Interviewer: The target is a bacterial DUF1905 domain-containing protein, with this sequence: MRFEFTAPLWEWSARAEWFFVTVPDEASADIREIPRPPRGFGSVRVSVRVGGSSWTTSIFPDSTVGCYVLPIKKAVRVAEGLAEGGEVAVSLTVLDL

The starting minibinder is: QASRADLRELIRVARTLIRRGLRQEALREGLKRASKIADTEPGQELTELIIDFMFYKQTPAQKRMIRRALRGFIARVEAMQ

Predicted starting complex, target first:
Amino acid sequence: MRFEFTAPLWEWSARAEWFFVTVPDEASADIREIPRPPRGFGSVRVSVRVGGSSWTTSIFPDSTVGCYVLPIKKAVRVAEGLAEGGEVAVSLTVLDL
Amino acid sequence: QASRADLRELIRVARTLIRRGLRQEALREGLKRASKIADTEPGQELTELIIDFMFYKQTPAQKRMIRRALRGFIARVEAMQ
């Protein structure tokens, strides 16, 4: 199951140099309802494409906002010229269904 | 590829988290240390486990789950050496 969205890049307050995008409300709700084996505290394995970069990672449920958050590693940020506050166009595919 | 020194560091981080009772200060320090090795498979695994717990409510049941996961992580990484 595949989701496409655009969201701003933000730096995690708990640790500098960790950057995320928030998966929007509708996509987060849809992902939450996908039947799958339990994993961690509700984390979800995903394949991600941003511009010319593709990688696999996890998205994590953020209990304060009720959405998933997607980490954007430094190699991708550098390769795609991403900056804090900038909009990131994301294609996300849920894995391990 | 994780070096033997990297694997030992990840084990130390995981053991410290268990010993310190998953306190917020210990989690932040553990994340800082593990993330320096996050380009490796075991470093990424420990980093994601810590992130996962830090974004969630950290109930007693969830603390038991992460302690079990950390012990399993330690055993797996010890077997790599």
């Amino acid at each position: 199951m595949r989701f496409e969205f655009t969201a701003p890049l933000w730096e995690w307050s708990a640790r500098a140099e960790w950057f995320f995008v928030t998966v929007p409300d509708e996509a987060s709700a849809d992902i939450r309802e996908i039947p799958r084996p339990p994993r961690g505290f509700g984390s979800v394995r995903v394949s991600v494409r941003v511009g010319g970069s593709s990688w696999t990672t996890s998205i994590f449920p953020d209990s304060t906002v009720g959405c998933y958050v997607l980490p954007i590693k430094k190699a991708v940020r550098v390769a795609e010229g991403l900056a804090e506050g900038g909009e990131v166009a994301v294609s996300l595919t849920v894995l391990d269904l | 590829q994780a070096s033997r020194a990297d694997l030992r560091e990840l084990i130390r981080v995981a053991r410290t988290l268990i010993r310190r009772g998953l306190r917020q200060e210990a989690l932040r320090e553990g994340l800082k240390r593990a993330s320096k090795i996050a380009d490796t498979e075991p470093g990424q695994e420990l980093t994601e486990l810590i992130i996962d717990f830090m974004f969630y409510k950290q109930t007693p049941a969830q603390k038991r789950m992460i302690r079990r996961a950390l012990r399993g992580f330690i055993a797996r990484v010890e077997a790599m050496q």

Designer: Every structure and binding outcome here comes from prediction, not measurement.

Interviewer: The binder's E48, in helix 3, forms a salt bridge with target R45, hydrogen-bonds to S58 and rests against F60. What's E48D likely to do to binding?

Designer: Likely nothing, so the starting design remains the parent, the best so far. Aspartate keeps those contacts and adds a salt bridge with target R39. Either acid seems to serve in this background.

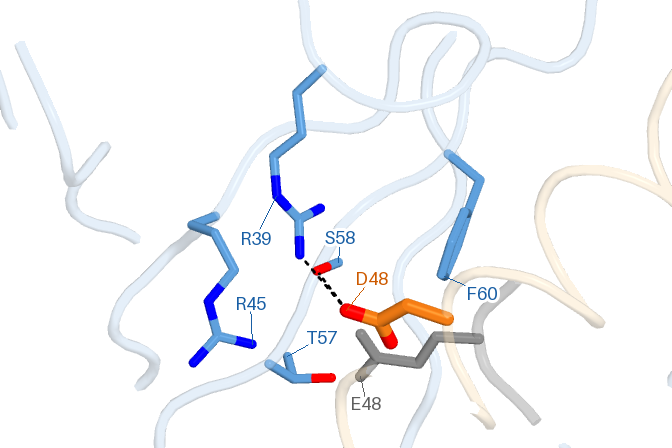
E48D is shown with target R39, R45, S58 and F60, with the old side chain gray, the new one orange and target residues blue. Here and below, any dashes link polar atoms that lie close in one sampled model; the discussion ignores those that don't recur across predictions.

Interviewer: F55, in helix 3, nestles among target W10, W12, F20, D62 and V69, and its backbone hydrogen-bonds to S63. Is the F55W mutant a poorer binder than the parent?

Designer: No, it is predicted to be equivalent, and the parent stays. Tryptophan keeps the packing but loses the S63 bonds, while hydrogen bonds appear elsewhere. This largely aromatic pocket apparently accepts either ring.

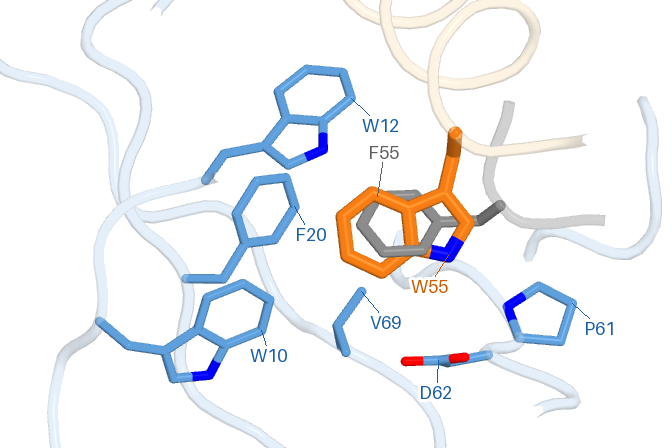
F55W is shown with target W10, W12, F20, D62 and V69.

Interviewer: S35, in helix 2, lies against target W18. Give me a call on S35D: keep, cut, or indifferent?

Designer: Indifferent; predicted binding is flat, so serine stays. Aspartate still meets W18, although binder I51 loses touch with target W12. A short polar side chain seems acceptable here, even a charged one.

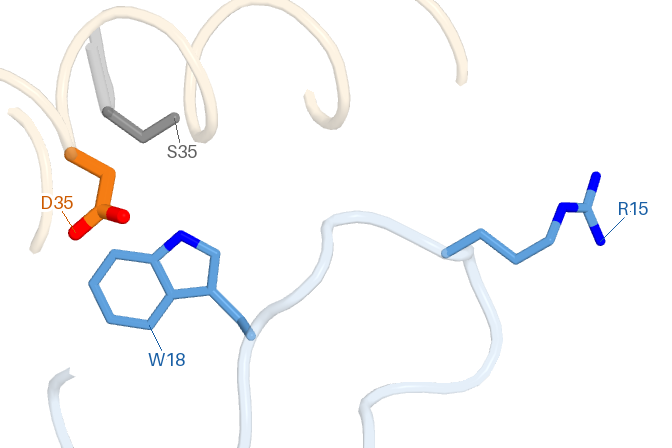
S35D is shown beside target R15 and W18.

Interviewer: Y56, in the loop after helix 3, leans on target F41 and P61. What's Y56Q likely to do?

Designer: Likely enhance binding greatly, and this mutant becomes the parent. Glutamine stays against F41 and hydrogen-bonds to the P61 backbone. Binder R28 gains contact with target W12 as I51 loses it, and binder M54 reaches target F20. A flexible amide may fit this backbone edge better than a bulky ring.

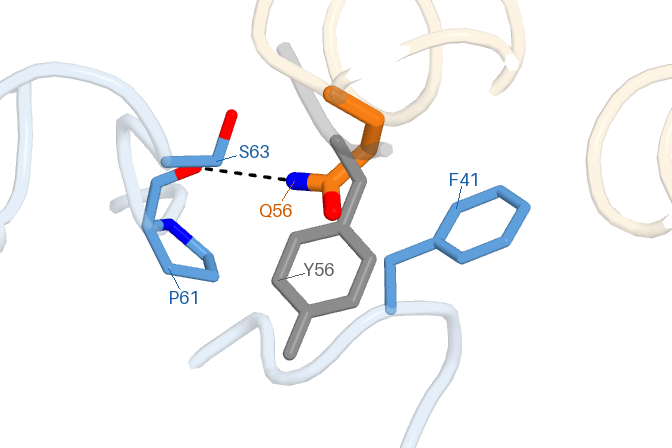
Y56Q is shown with target F41, P61 and S63.

Interviewer: Back to binder F55, in the pocket lined by target W10, W12 and F20. Is F55Q a poorer binder than the new parent?

Designer: Yes, far poorer in the prediction. Glutamine keeps the backbone bonds to target S63, touches V69 and hydrogen-bonds to W12, but the packing against the aromatic rings is gone. A polar bond probably cannot repay the loss of so much buried nonpolar surface.

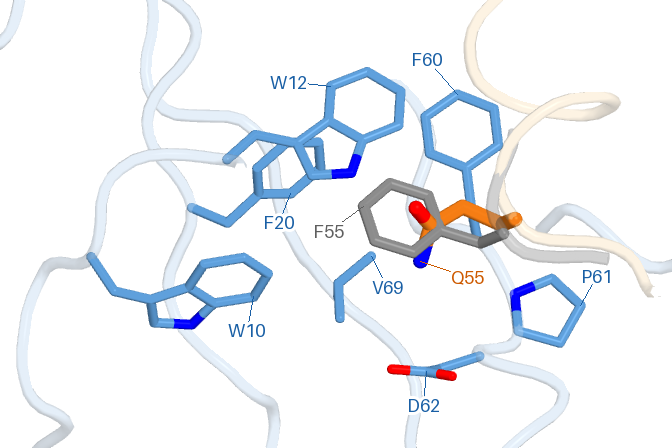
F55Q is shown among target W10, W12, F20 and V69.

Interviewer: In this parent, S35 both touches target W18 and hydrogen-bonds to it. Keep, cut, or indifferent on S35F?

Designer: Cut; modelled binding worsens sharply. Phenylalanine contacts W18 without the hydrogen bond, and binder M54 comes away from target F20. The ring may be too bulky and nonpolar for a spot that accepts serine and aspartate.

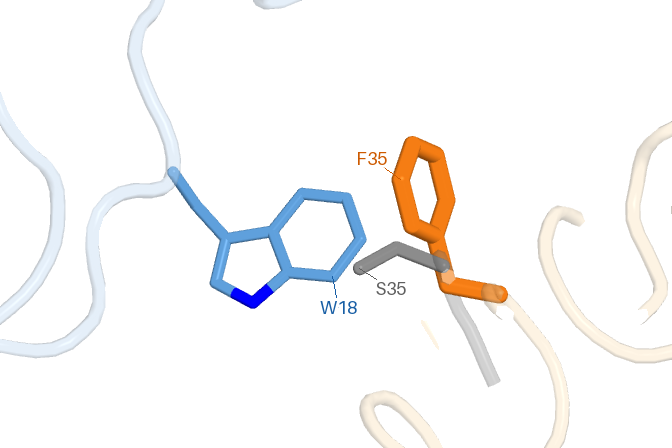
S35F is shown next to target W18.

Interviewer: The binder's Q56 touches target F41 and bonds to the P61 backbone. What's Q56H likely to do to binding?

Designer: Likely diminish it. Histidine retains F41 but loses the P61 bond, and binder M54 again leaves target F20. Like tyrosine, it holds its polar atoms on a rigid ring, which may make them harder to place well.

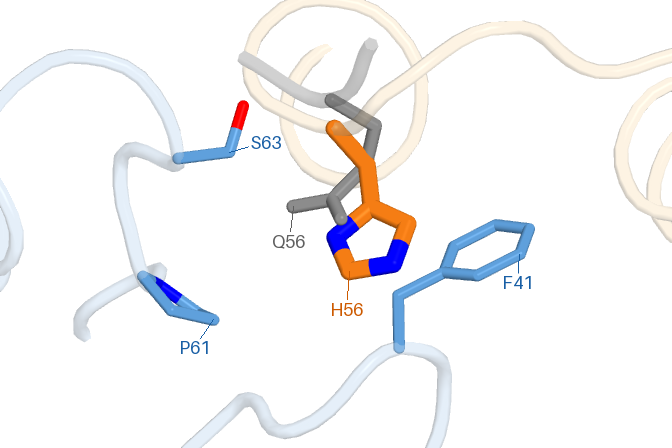
Q56H is shown with target F41, P61 and S63.

Interviewer: M54, in helix 3, sits against target W12 and F20. Is the M54R mutant a poorer binder?

Designer: Yes, it is predicted to be poorer. Arginine touches only W12, and binder R28 and F55 both lose their contact with that tryptophan. A charge at this nonpolar patch may unsettle the neighboring packing.

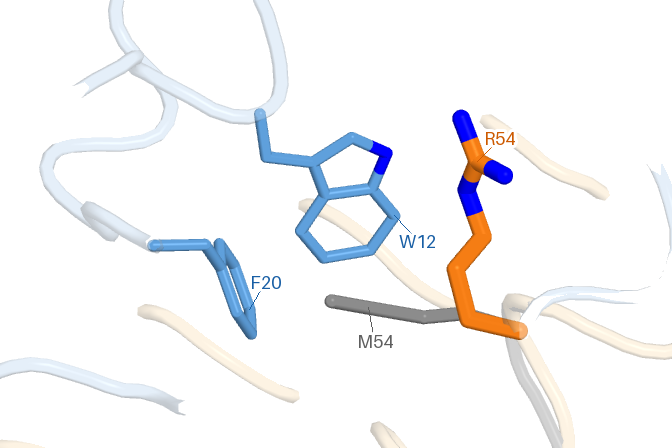
M54R is shown with target W12 and F20.

Interviewer: Take the same methionine, against target W12 and F20. What's your call on M54L?

Designer: Indifferent; computed binding is flat, and methionine stays. Leucine also keeps W12 and gives up F20, but leaves the other contacts intact. That suggests the F20 contact is dispensable here, and that arginine's trouble lies in its charge or length.

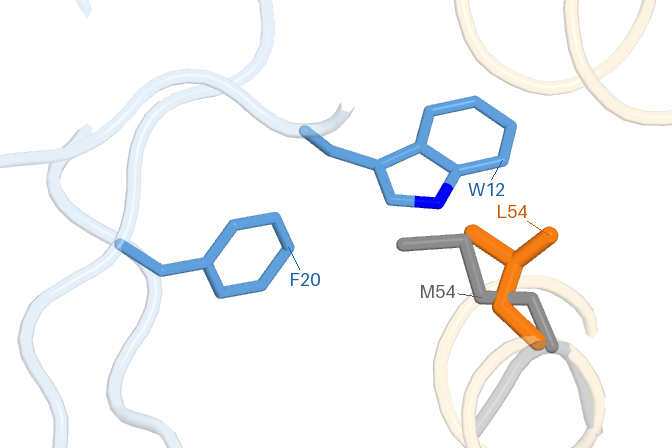
M54L is shown beside target W12 and F20.

Interviewer: L27, in helix 2, only grazes target W12. What's L27R likely to do?

Designer: Likely diminish binding. Arginine is just as peripheral to W12, while binder F53 loses contact with target F41. The local contacts don't explain this result.

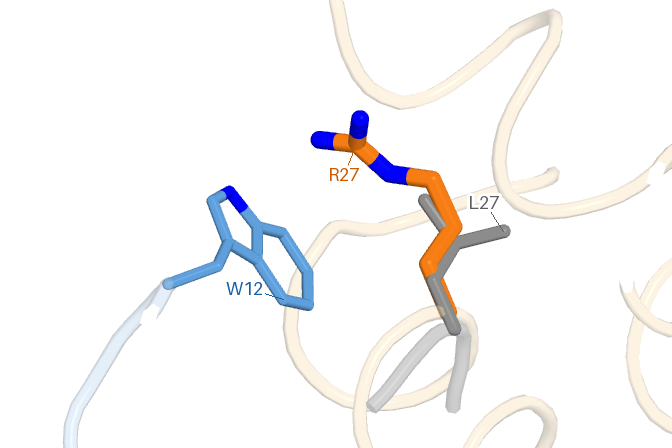
L27R is shown with target W12.

Interviewer: Return to binder S35, hydrogen-bonded to target W18. Is S35V a poorer binder than the parent?

Designer: Yes, it is expected to be poorer. Valine touches W18 but has no hydroxyl to bond with it. Since even a modest nonpolar residue falls short, polarity probably matters here as well as size.

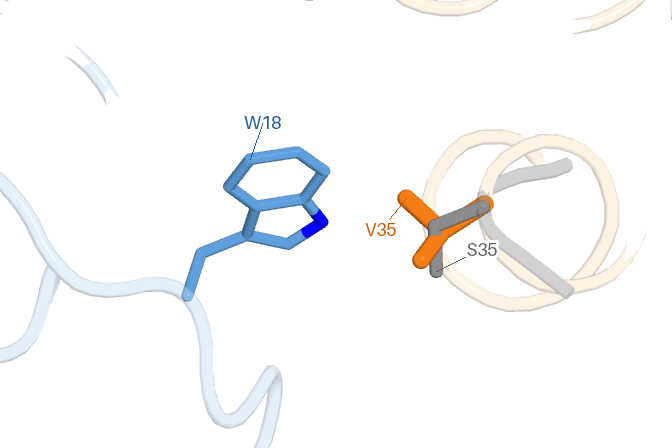
S35V is shown beside target W18.

Interviewer: In the current parent, E48 pairs with target R39, hydrogen-bonds to S58 and touches F60. Give me a call on E48D in this background.

Designer: Keep; predicted binding improves, so the parent now carries Y56Q and E48D. Aspartate has the same partners, but contacts shift elsewhere: binder I51 trades target F20 for W12, and binder L31 meets target R15. The shorter acid may seat the helices differently. As it is neutral alongside Y56, its benefit appears to depend on Q56.

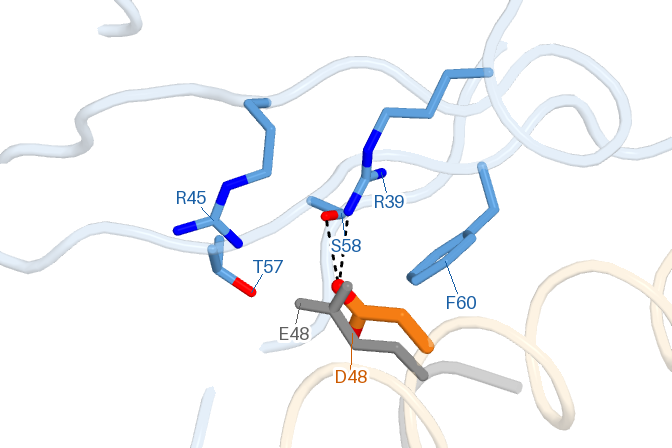
E48D is shown with target R39, R45, S58 and F60.

Interviewer: That D48 now holds target R39, S58 and F60. What's D48N likely to do?

Designer: Likely diminish binding severely. Asparagine stays against F60 but loses both the R39 salt bridge and the S58 hydrogen bond. The two side chains are nearly the same size, which points to negative charge as the important feature beside the target's arginines.

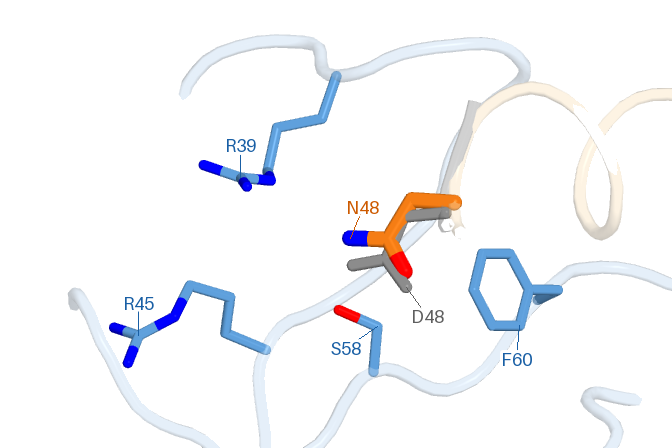
D48N is shown among target R39, R45, S58 and F60.

Interviewer: Binder Q56 still meets target F41 and the P61 backbone. With D48 in place, is Q56H a poorer binder than the parent?

Designer: Yes, and here the predicted loss is large. Histidine touches F41 and P61, and hydrogen-bonds to the backbone of F41 instead of P61. Binder K57 also loses its packing with target S63. A bond to a different backbone site apparently cannot replace glutamine's fit.

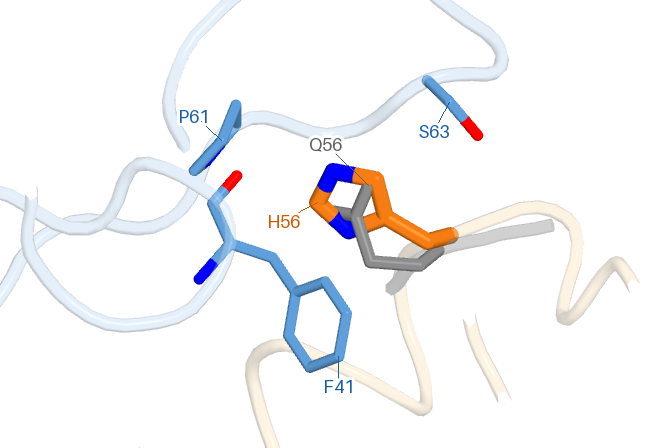
Q56H is shown beside target F41, P61 and S63.

Interviewer: I66, in helix 4, rests on target F41. Keep, cut, or indifferent on I66M?

Designer: Keep; modelled binding improves, and the substitution joins the parent. Methionine also contacts F41, while binder D52 gains contact with target S43 and helix 2 loses contacts with target A14 and R15. An unbranched, flexible chain may mold better around the ring, though the contacts alone don't establish that.

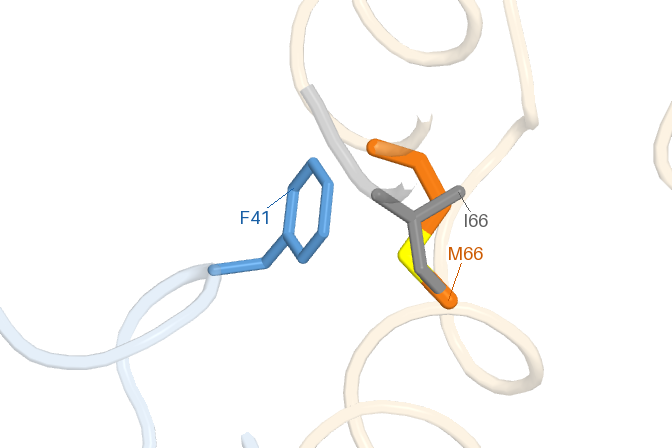
I66M is shown with target F41.

Interviewer: F53, in helix 3, also lies against target F41. What's F53Y likely to do?

Designer: Likely nothing, so phenylalanine stays. Tyrosine preserves the F41 contact, and its hydroxyl seems neither to help nor to get in the way.

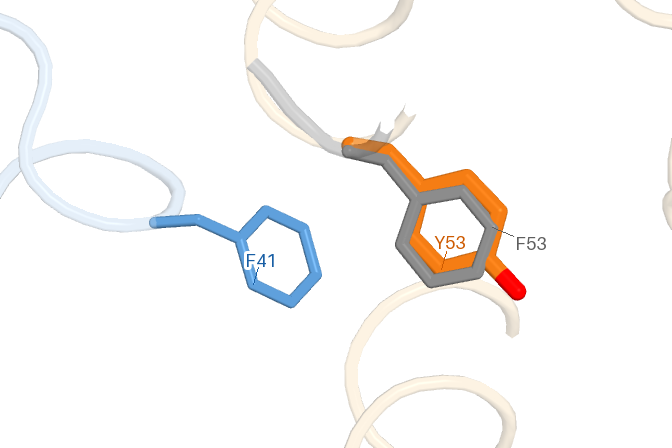
F53Y is shown next to target F41.

Interviewer: Which design comes out best overall?

Designer: The one carrying E48D, Y56Q and I66M, which is predicted to bind far better than the start, with a confidently modelled interface. Its sequence is: QASRADLRELIRVARTLIRRGLRQEALREGLKRASKIADTEPGQELTDLIIDFMFQKQTPAQKRMMRRALRGFIARVEAMQ

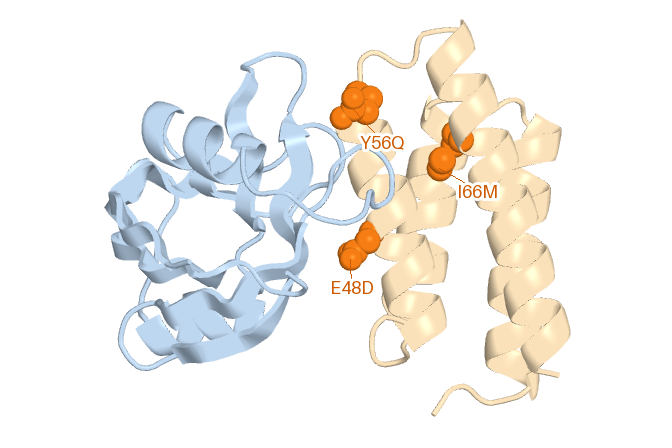
The whole final complex is shown with the target pale blue, the binder pale orange and the side chains changed by E48D, Y56Q and I66M as orange spheres.

Interviewer: So what does this target want from a binder?

Designer: The predictions favor an aromatic residue at binder position 55, phenylalanine or tryptophan, in the pocket formed by target W10, W12, F20 and V69. They favor glutamine at 56, bonded to the backbone of target P61, and an acid at 48 facing target R39, R45 and S58, preferably aspartate once Q56 is present.

Target F41 is wrapped by binder L49, F53, Q56, Q62, M65 and M66. Methionine is preferred to isoleucine at 66, while 53 takes phenylalanine or tyrosine. Binder I51 covers target W12, W18 and F60, and binder D52 hydrogen-bonds to the target loop at F41 and S43, though no mutant tests either position. A small polar residue suits 35, beside target W18, and methionine or leucine suits 54, beside target W12.

The predictions argue against neutralizing the acid at 48, replacing the ring at 55 with glutamine, placing histidine or tyrosine at 56, making 35 nonpolar, or putting arginine at 27 or 54.